The target is superoxide dismutase [Cu-Zn].

Target sequence: MNPMIGGHFQSAANQAIQGMLMVHVMDGHLMLKGKVMGLKPNSEHGFHIHEVGDCSKADFSSAGGHFNPAKTKHGAPDDVHHAGDLPNLQANAQGEAPIEIMLMDLSVDPGAANTLIGRAVVIHANPDDYTTQPAGNSGGRIACAVISQM

Starting minibinder: QRMTREEFLESDAFRREVEELIEMFFGSSEDGPFDPEVRESLQRYFRRNPDLLRMLLRRMRRR

All structures and effects described here come from computation, with none measured by experiment.

The first mutant is F25L+R44Q+Y45S. The binder's Phe25, in helix 2, lies across the target's Gln18, Gly19, Met20, Lys35 and Met37. In helix 3, Arg44 grazes the target's Met1 and Tyr45 rests on its Met150. Introduced together, these mutations are a large predicted setback for binding. No reliable pose emerges. Losing two aromatic rings may be the cause, though the effects can't be separated.

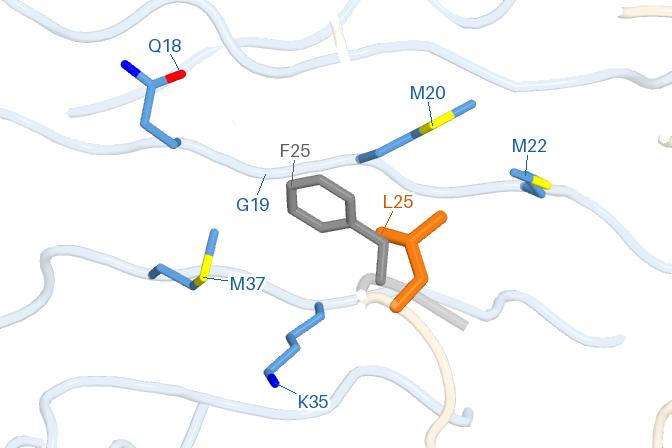
F25L near the target's Met20, Lys35 and Met37, with the old side chain gray, the new one orange and target residues blue. Here and below, any dashes link polar atoms that lie close in one sampled model; the discussion ignores those that don't recur across predictions.

F26L changes the neighboring ring, which covers the target's Met20, Leu21, Met22, Lys33 and Gly34. Owing to this mutation, the modelled complex weakens, and its pose becomes uncertain. Leucine is also hydrophobic, but probably too small to span this stretch of strands.

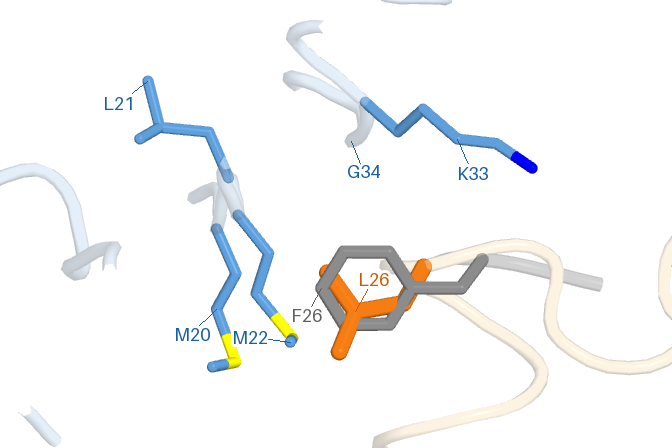
F26L beside the target's Met20, Leu21, Met22, Lys33 and Gly34.

L21F enlarges a helix 2 residue that sits against the target's Met20. Predicted affinity improves over the starting design, making this mutant the current lead. Phe21 still touches Met20, but the binder shifts: its Arg44 now hydrogen-bonds to the backbone of the target's Met150 and its Tyr45 reaches Gly7, while Phe25 trades Gln18 and Gly19 for Gly34. The benefit may come from this repositioning as much as from the ring itself.

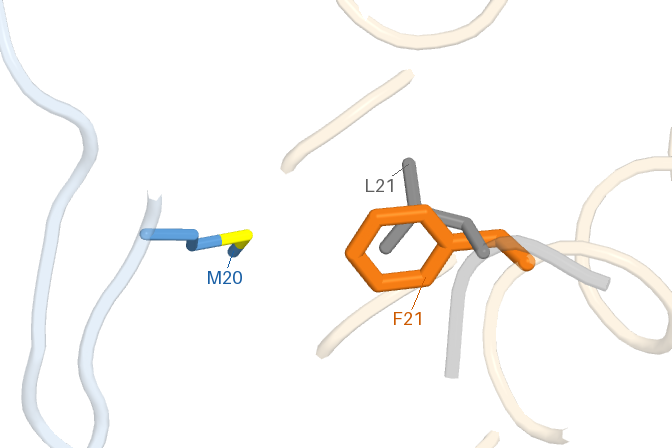
L21F next to the target's Met20.

R44I+L52F+R63F makes three positions greasier. Arg44 has its new backbone hydrogen bond, Leu52 in helix 4 leans on the target's His8, and the terminal Arg63 forms a salt bridge with the target's Glu96. Computed binding deteriorates. Phe52 keeps His8, but Ile44 and Phe63 find no lasting partner, and the pose moves. The lost polar interactions are plausible culprits, though the bulkier ring could contribute.

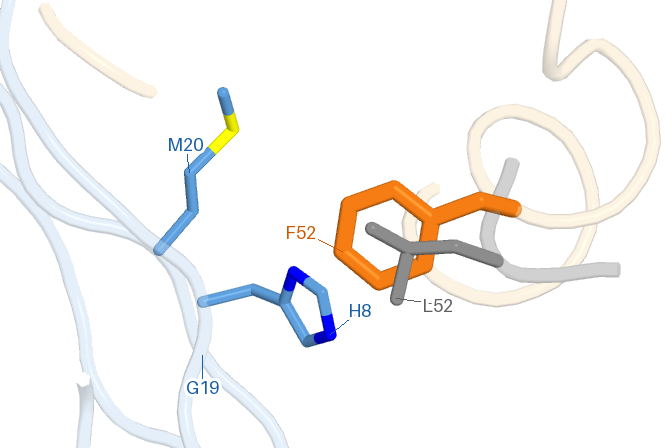
L52F with the target's His8, Gly19 and Met20.

V38T puts a hydroxyl on a helix 3 residue that touches the target's Met4. In this binder, the change is a predicted setback. Thr38 still meets Met4, but Arg44 loses its hydrogen bond and Tyr45 leaves the target's Gly7. Threonine has nearly the shape of valine, so its polarity is probably what suits the methionine less well.

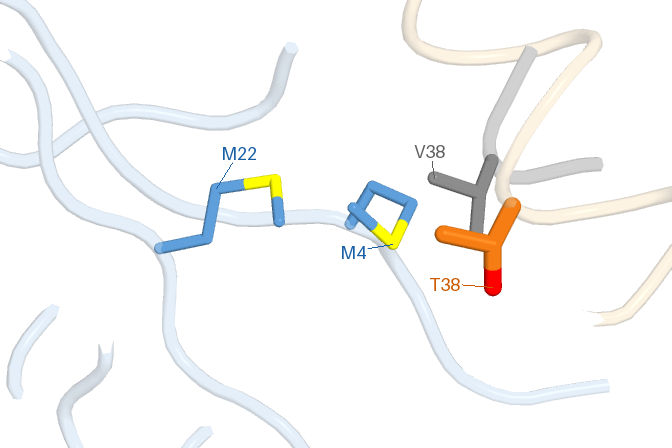
V38T near the target's Met4 and Met22.

P33S+V38M+L56T revisits that position. It also changes Pro33, a loop residue with no steady hold on the target, and Leu56 in helix 4, which brushes the target's Gln18, Gly19 and Met37. With these mutations, the complex is expected to weaken. Met38 reaches beyond the target's Met4 to Met22 and His24, while Ser33 stays free and Thr56 remains marginal. Wider contact is evidently no guarantee, and the contacts don't reveal which mutation is responsible.

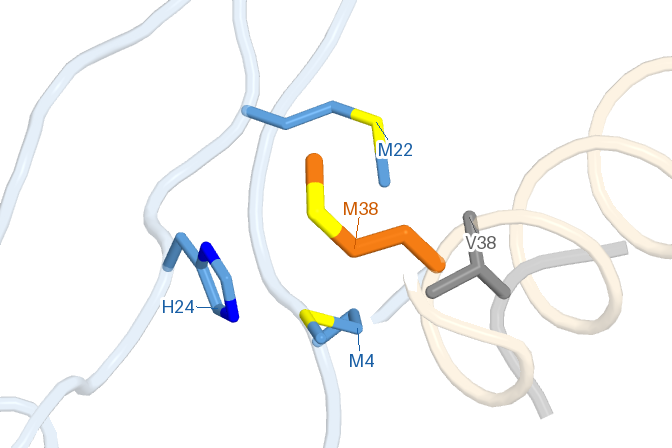
V38M with the target's Met4, Met22 and His24.

In F25Y+R44E+R48E, the ring lying on the target's Met20, Gly34 and Lys35 gains a hydroxyl. Arg44 and Arg48, which hydrogen-bond to the backbone of the target's Met150 and Gln149 respectively, reverse their charge. Predicted affinity falls far below the current lead, with no dependable pose. Glutamate can't donate hydrogen bonds as arginine does, and the hydroxyl may be awkward to bury. Either could matter.

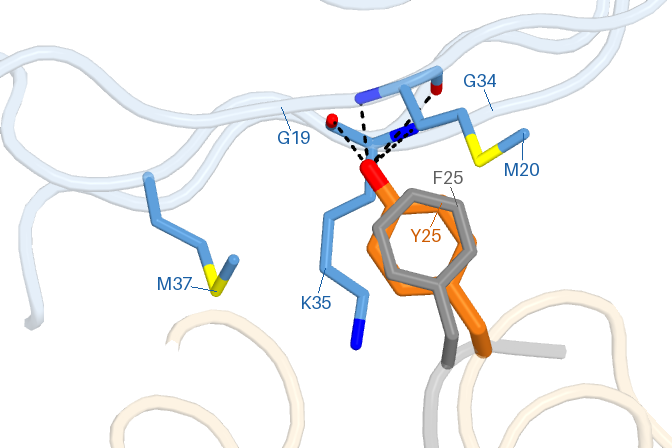
F25Y among the target's Met20, Gly34, Lys35 and Met37.

R44N+L56P+R63Q replaces the arginines that hold the target's Met150 and Glu96, along with the lightly engaged Leu56. Modelled binding deteriorates sharply, and the binder can't be placed with confidence. Proline may disrupt helix 4, on top of the loss of both long, charged side chains.

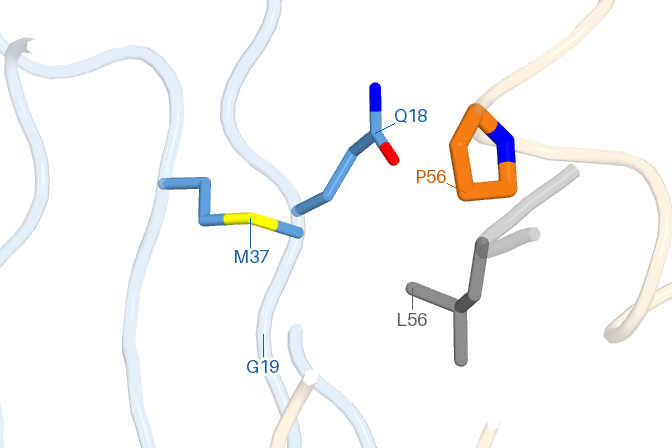
L56P near the target's Gln18, Gly19 and Met37.

P33D alters only the loop proline, which has no regular partner on the target. The mutation is predicted to be neutral for binding, and the lead is unchanged. Asp33 makes no lasting contact either, which likely explains the tolerance.

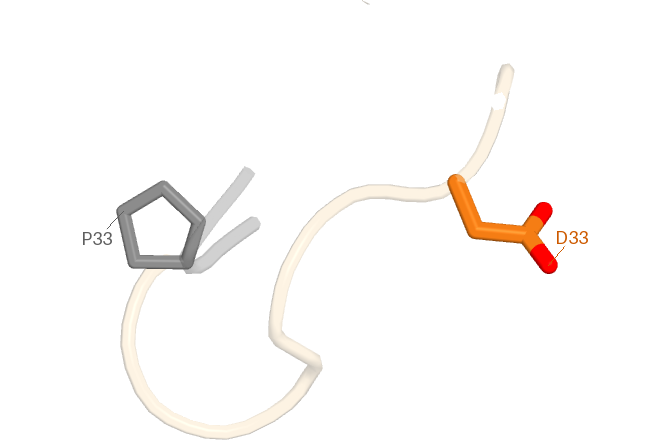
P33D, with the old binder laid onto the new pose and no target residue near enough to draw.

Y45L replaces a tyrosine that, in the current lead, nestles against the target's Gly7, His8, Met20 and Met150 and hydrogen-bonds to both the backbone and side chain of His8. Owing to this single mutation, the computed complex weakens greatly and has no convincing pose. Leucine offers neither the broad ring nor the hydroxyl, which suggests that Tyr45 is an anchor.

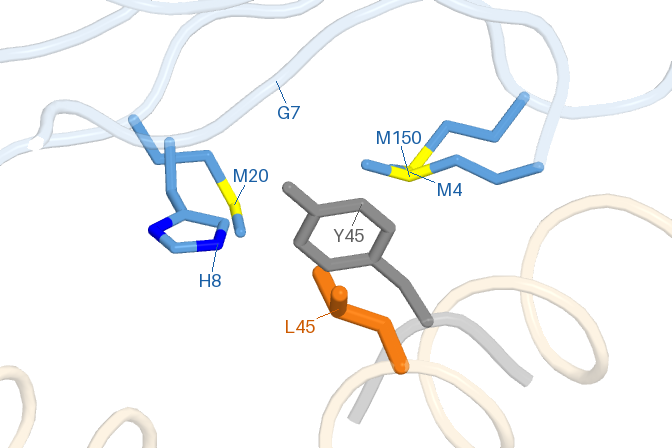
Y45L with the target's Met4, Gly7, His8, Met20 and Met150.

F25Q+S41I+R48Y changes Phe25 on the target's strands, Ser41 against its Met4, and Arg48 at its Gln149 backbone. Expected affinity drops steeply from the current lead, again without a trustworthy pose. Glutamine seems a poor match for the methionine-rich surface. Every mutant that replaces Phe25 has fared badly, but each carries other mutations too.

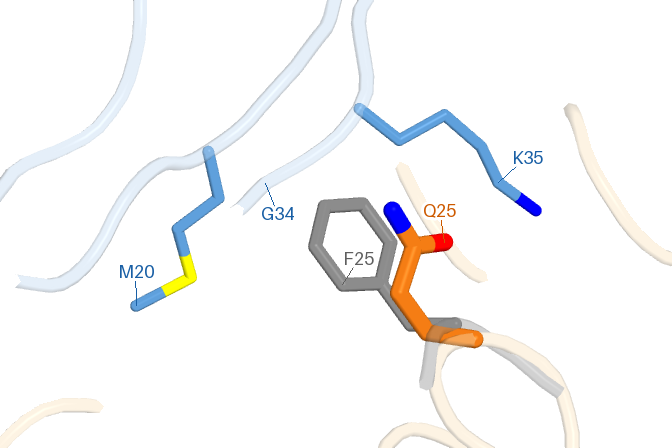
F25Q, laid onto the earlier pose, beside the target's Met20, Gly34 and Lys35.

E37D shortens an acidic residue in helix 3 that only skims the target's Met1, Asn2 and Met4. Predicted binding improves, and this mutant becomes the current lead, keeping L21F. Asp37 settles against Met1 and Asn2 and hydrogen-bonds to the Asn2 backbone. The binder's Ser41 also gains a hydrogen bond to the Met4 backbone, and Val38 reaches the target's Met22. The shorter side chain probably lets the target's N-terminal loop lie more snugly along the helix.

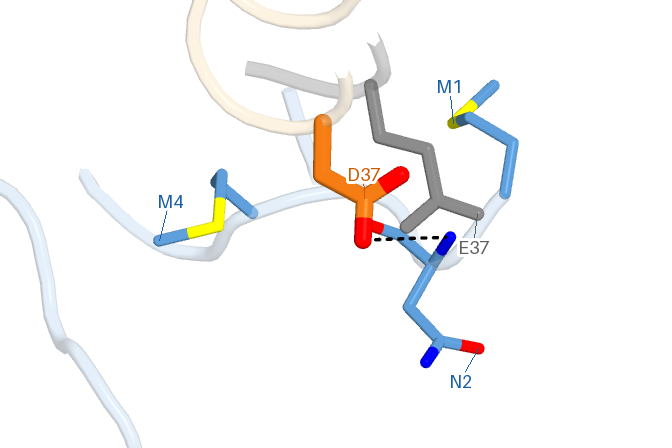
E37D alongside the target's Met1, Asn2 and Met4.

M60V shrinks the helix 4 residue that rests on the target's Met37. Introduced into this lead, it is a large setback for modelled binding. Val60 loses steady contact, and several recent gains go with it, including the Ser41 hydrogen bond and the packing of Val38 on the target's Met22. In this setting, valine seems too short to keep the binder seated.

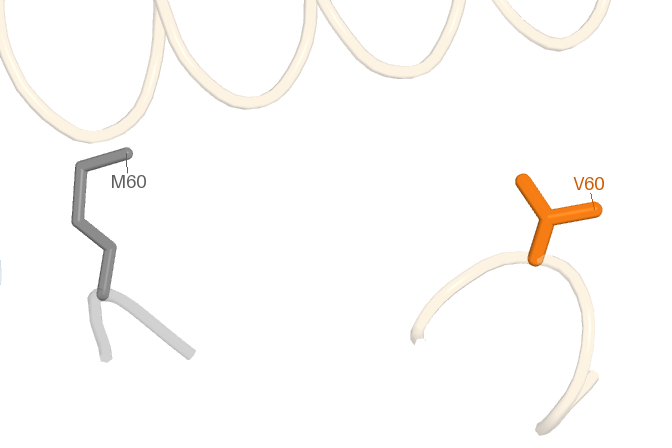
M60V, with the old binder laid onto the new pose and no target residue within drawing range.

R48F swaps an arginine that now only grazes the target's Gln149 and Met150. As a result, the predicted complex weakens. Phe48 finds no stable contact. A flexible, charged side chain may suit this edge better than a ring, though such light contacts explain little.

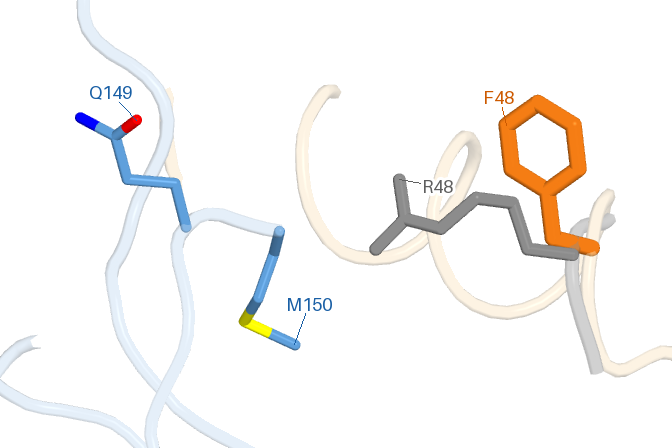
R48F near the target's Gln149 and Met150.

M55L changes a helix 4 residue lying against the target's Gln18. Computed affinity shows no real departure from the current lead, which stays in place. Leu55 makes the same contact, so either hydrophobic side chain appears adequate.

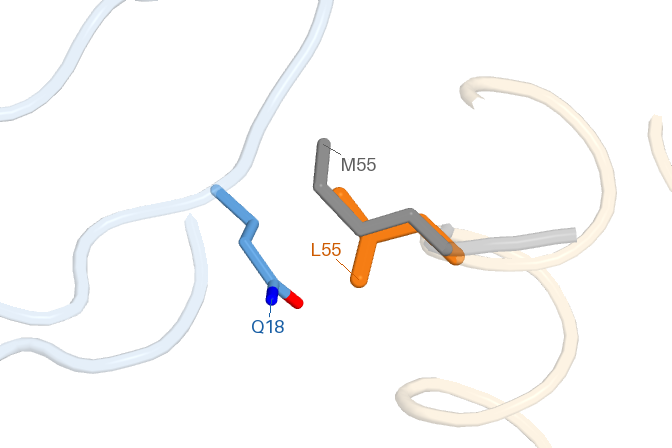
M55L next to the target's Gln18.

F21L+L42M+M60V restores the original leucine in place of Phe21, which touches the target's Met20. It also changes Leu42, which sits on the target's Met20 and Met22, and Met60, on its Met37. Predicted binding improves, and this becomes the current lead, with E37D retained. Leu21 lets go of the target, Met42 keeps both partners, and Val60 now reaches the target's Met37, as do the binder's Met24 and Phe25. No single mutation can take the credit. Since M60V alone does so poorly, its companions probably adjust the fit enough for valine to work.

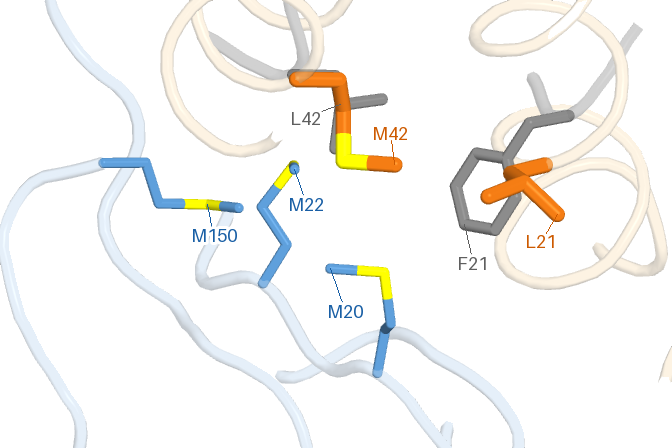
L42M and F21L with the target's Met20, Met22 and Met150.

R63W replaces the terminal arginine that pairs with the target's Glu96. In this binder, the mutation is an expected setback. Trp63 lies on the target's Met37 instead, and Leu56 loses touch with the target's Met20. The new hydrophobic contact apparently can't make up for these losses, the salt bridge among them.

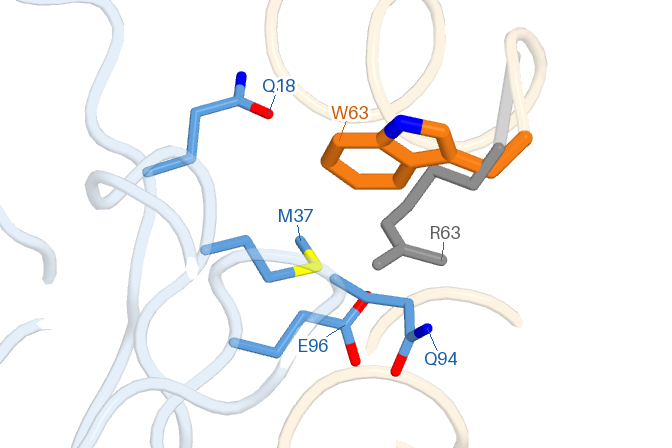
R63W near the target's Gln18, Met37, Gln94 and Glu96.

R59F changes a helix 4 arginine that lies along the target's Ala16, Gln18 and Met37 and hydrogen-bonds to the Ala16 backbone. With this mutation, the modelled complex holds about as well as before, and the lead is unchanged. Phe59 keeps Gln18 and Met37, so ring packing may offset the missing hydrogen bond.

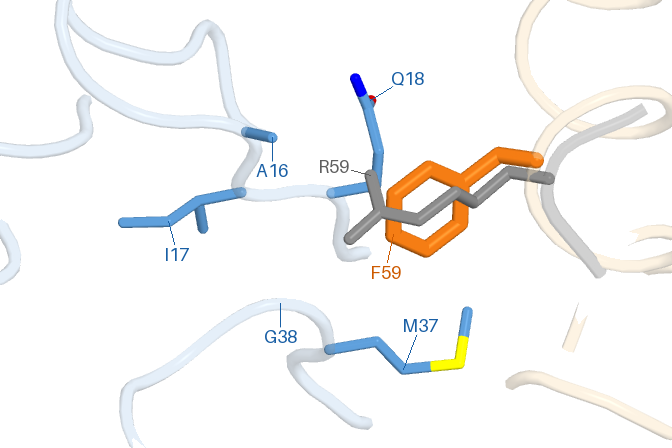
R59F with the target's Ala16, Gln18 and Met37.

The best design overall carries E37D+L42M+M60V, with position 21 back to leucine. It has a confidently modelled interface and is predicted to bind far better than the starting design.

Final sequence: QRMTREEFLESDAFRREVEELIEMFFGSSEDGPFDPDVRESMQRYFRRNPDLLRMLLRRVRRR

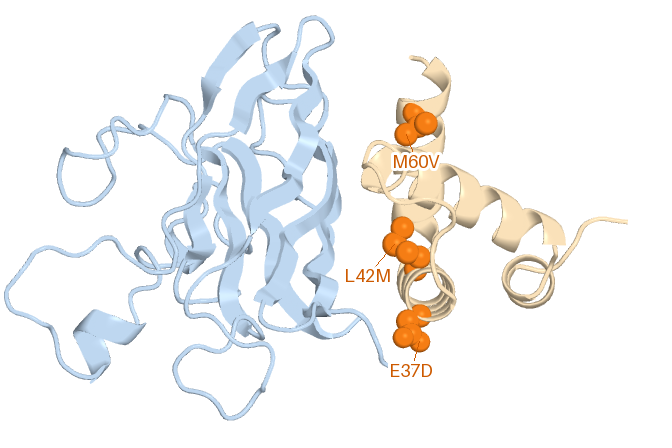
The final complex, with the target pale blue, the binder pale orange and side chains that differ from the start as orange spheres.

For this target, the predictions favor aromatic rings on a methionine-rich sheet, surrounded by well-placed polar contacts. The binder's Phe26 covers the target's Met20, Met22 and Gly34, and its Tyr45 combines packing with hydrogen bonds to the target's His8. Leucine is a poor substitute for either. Phe25, over the target's Lys35 and Met37, also looks worth keeping, although it was never changed alone. Binder positions 38, 42 and 60 suit hydrophobic side chains facing the target's Met4, Met22 and Met37, with the best size at 60 depending on the rest of the interface.

At the edges, the predictions favor a short acid at binder position 37 for the target's Asn2 backbone and arginine at 63 for its Glu96. Arginine is also preferred at 48 and, less certainly, at 44, both near the target's C-terminus. Binder positions 33, 55 and 59 tolerate the single mutations tried. The changes to avoid are shrinking the central rings, making position 38 polar, trading Arg48 or Arg63 for an aromatic, and probably putting proline in helix 4.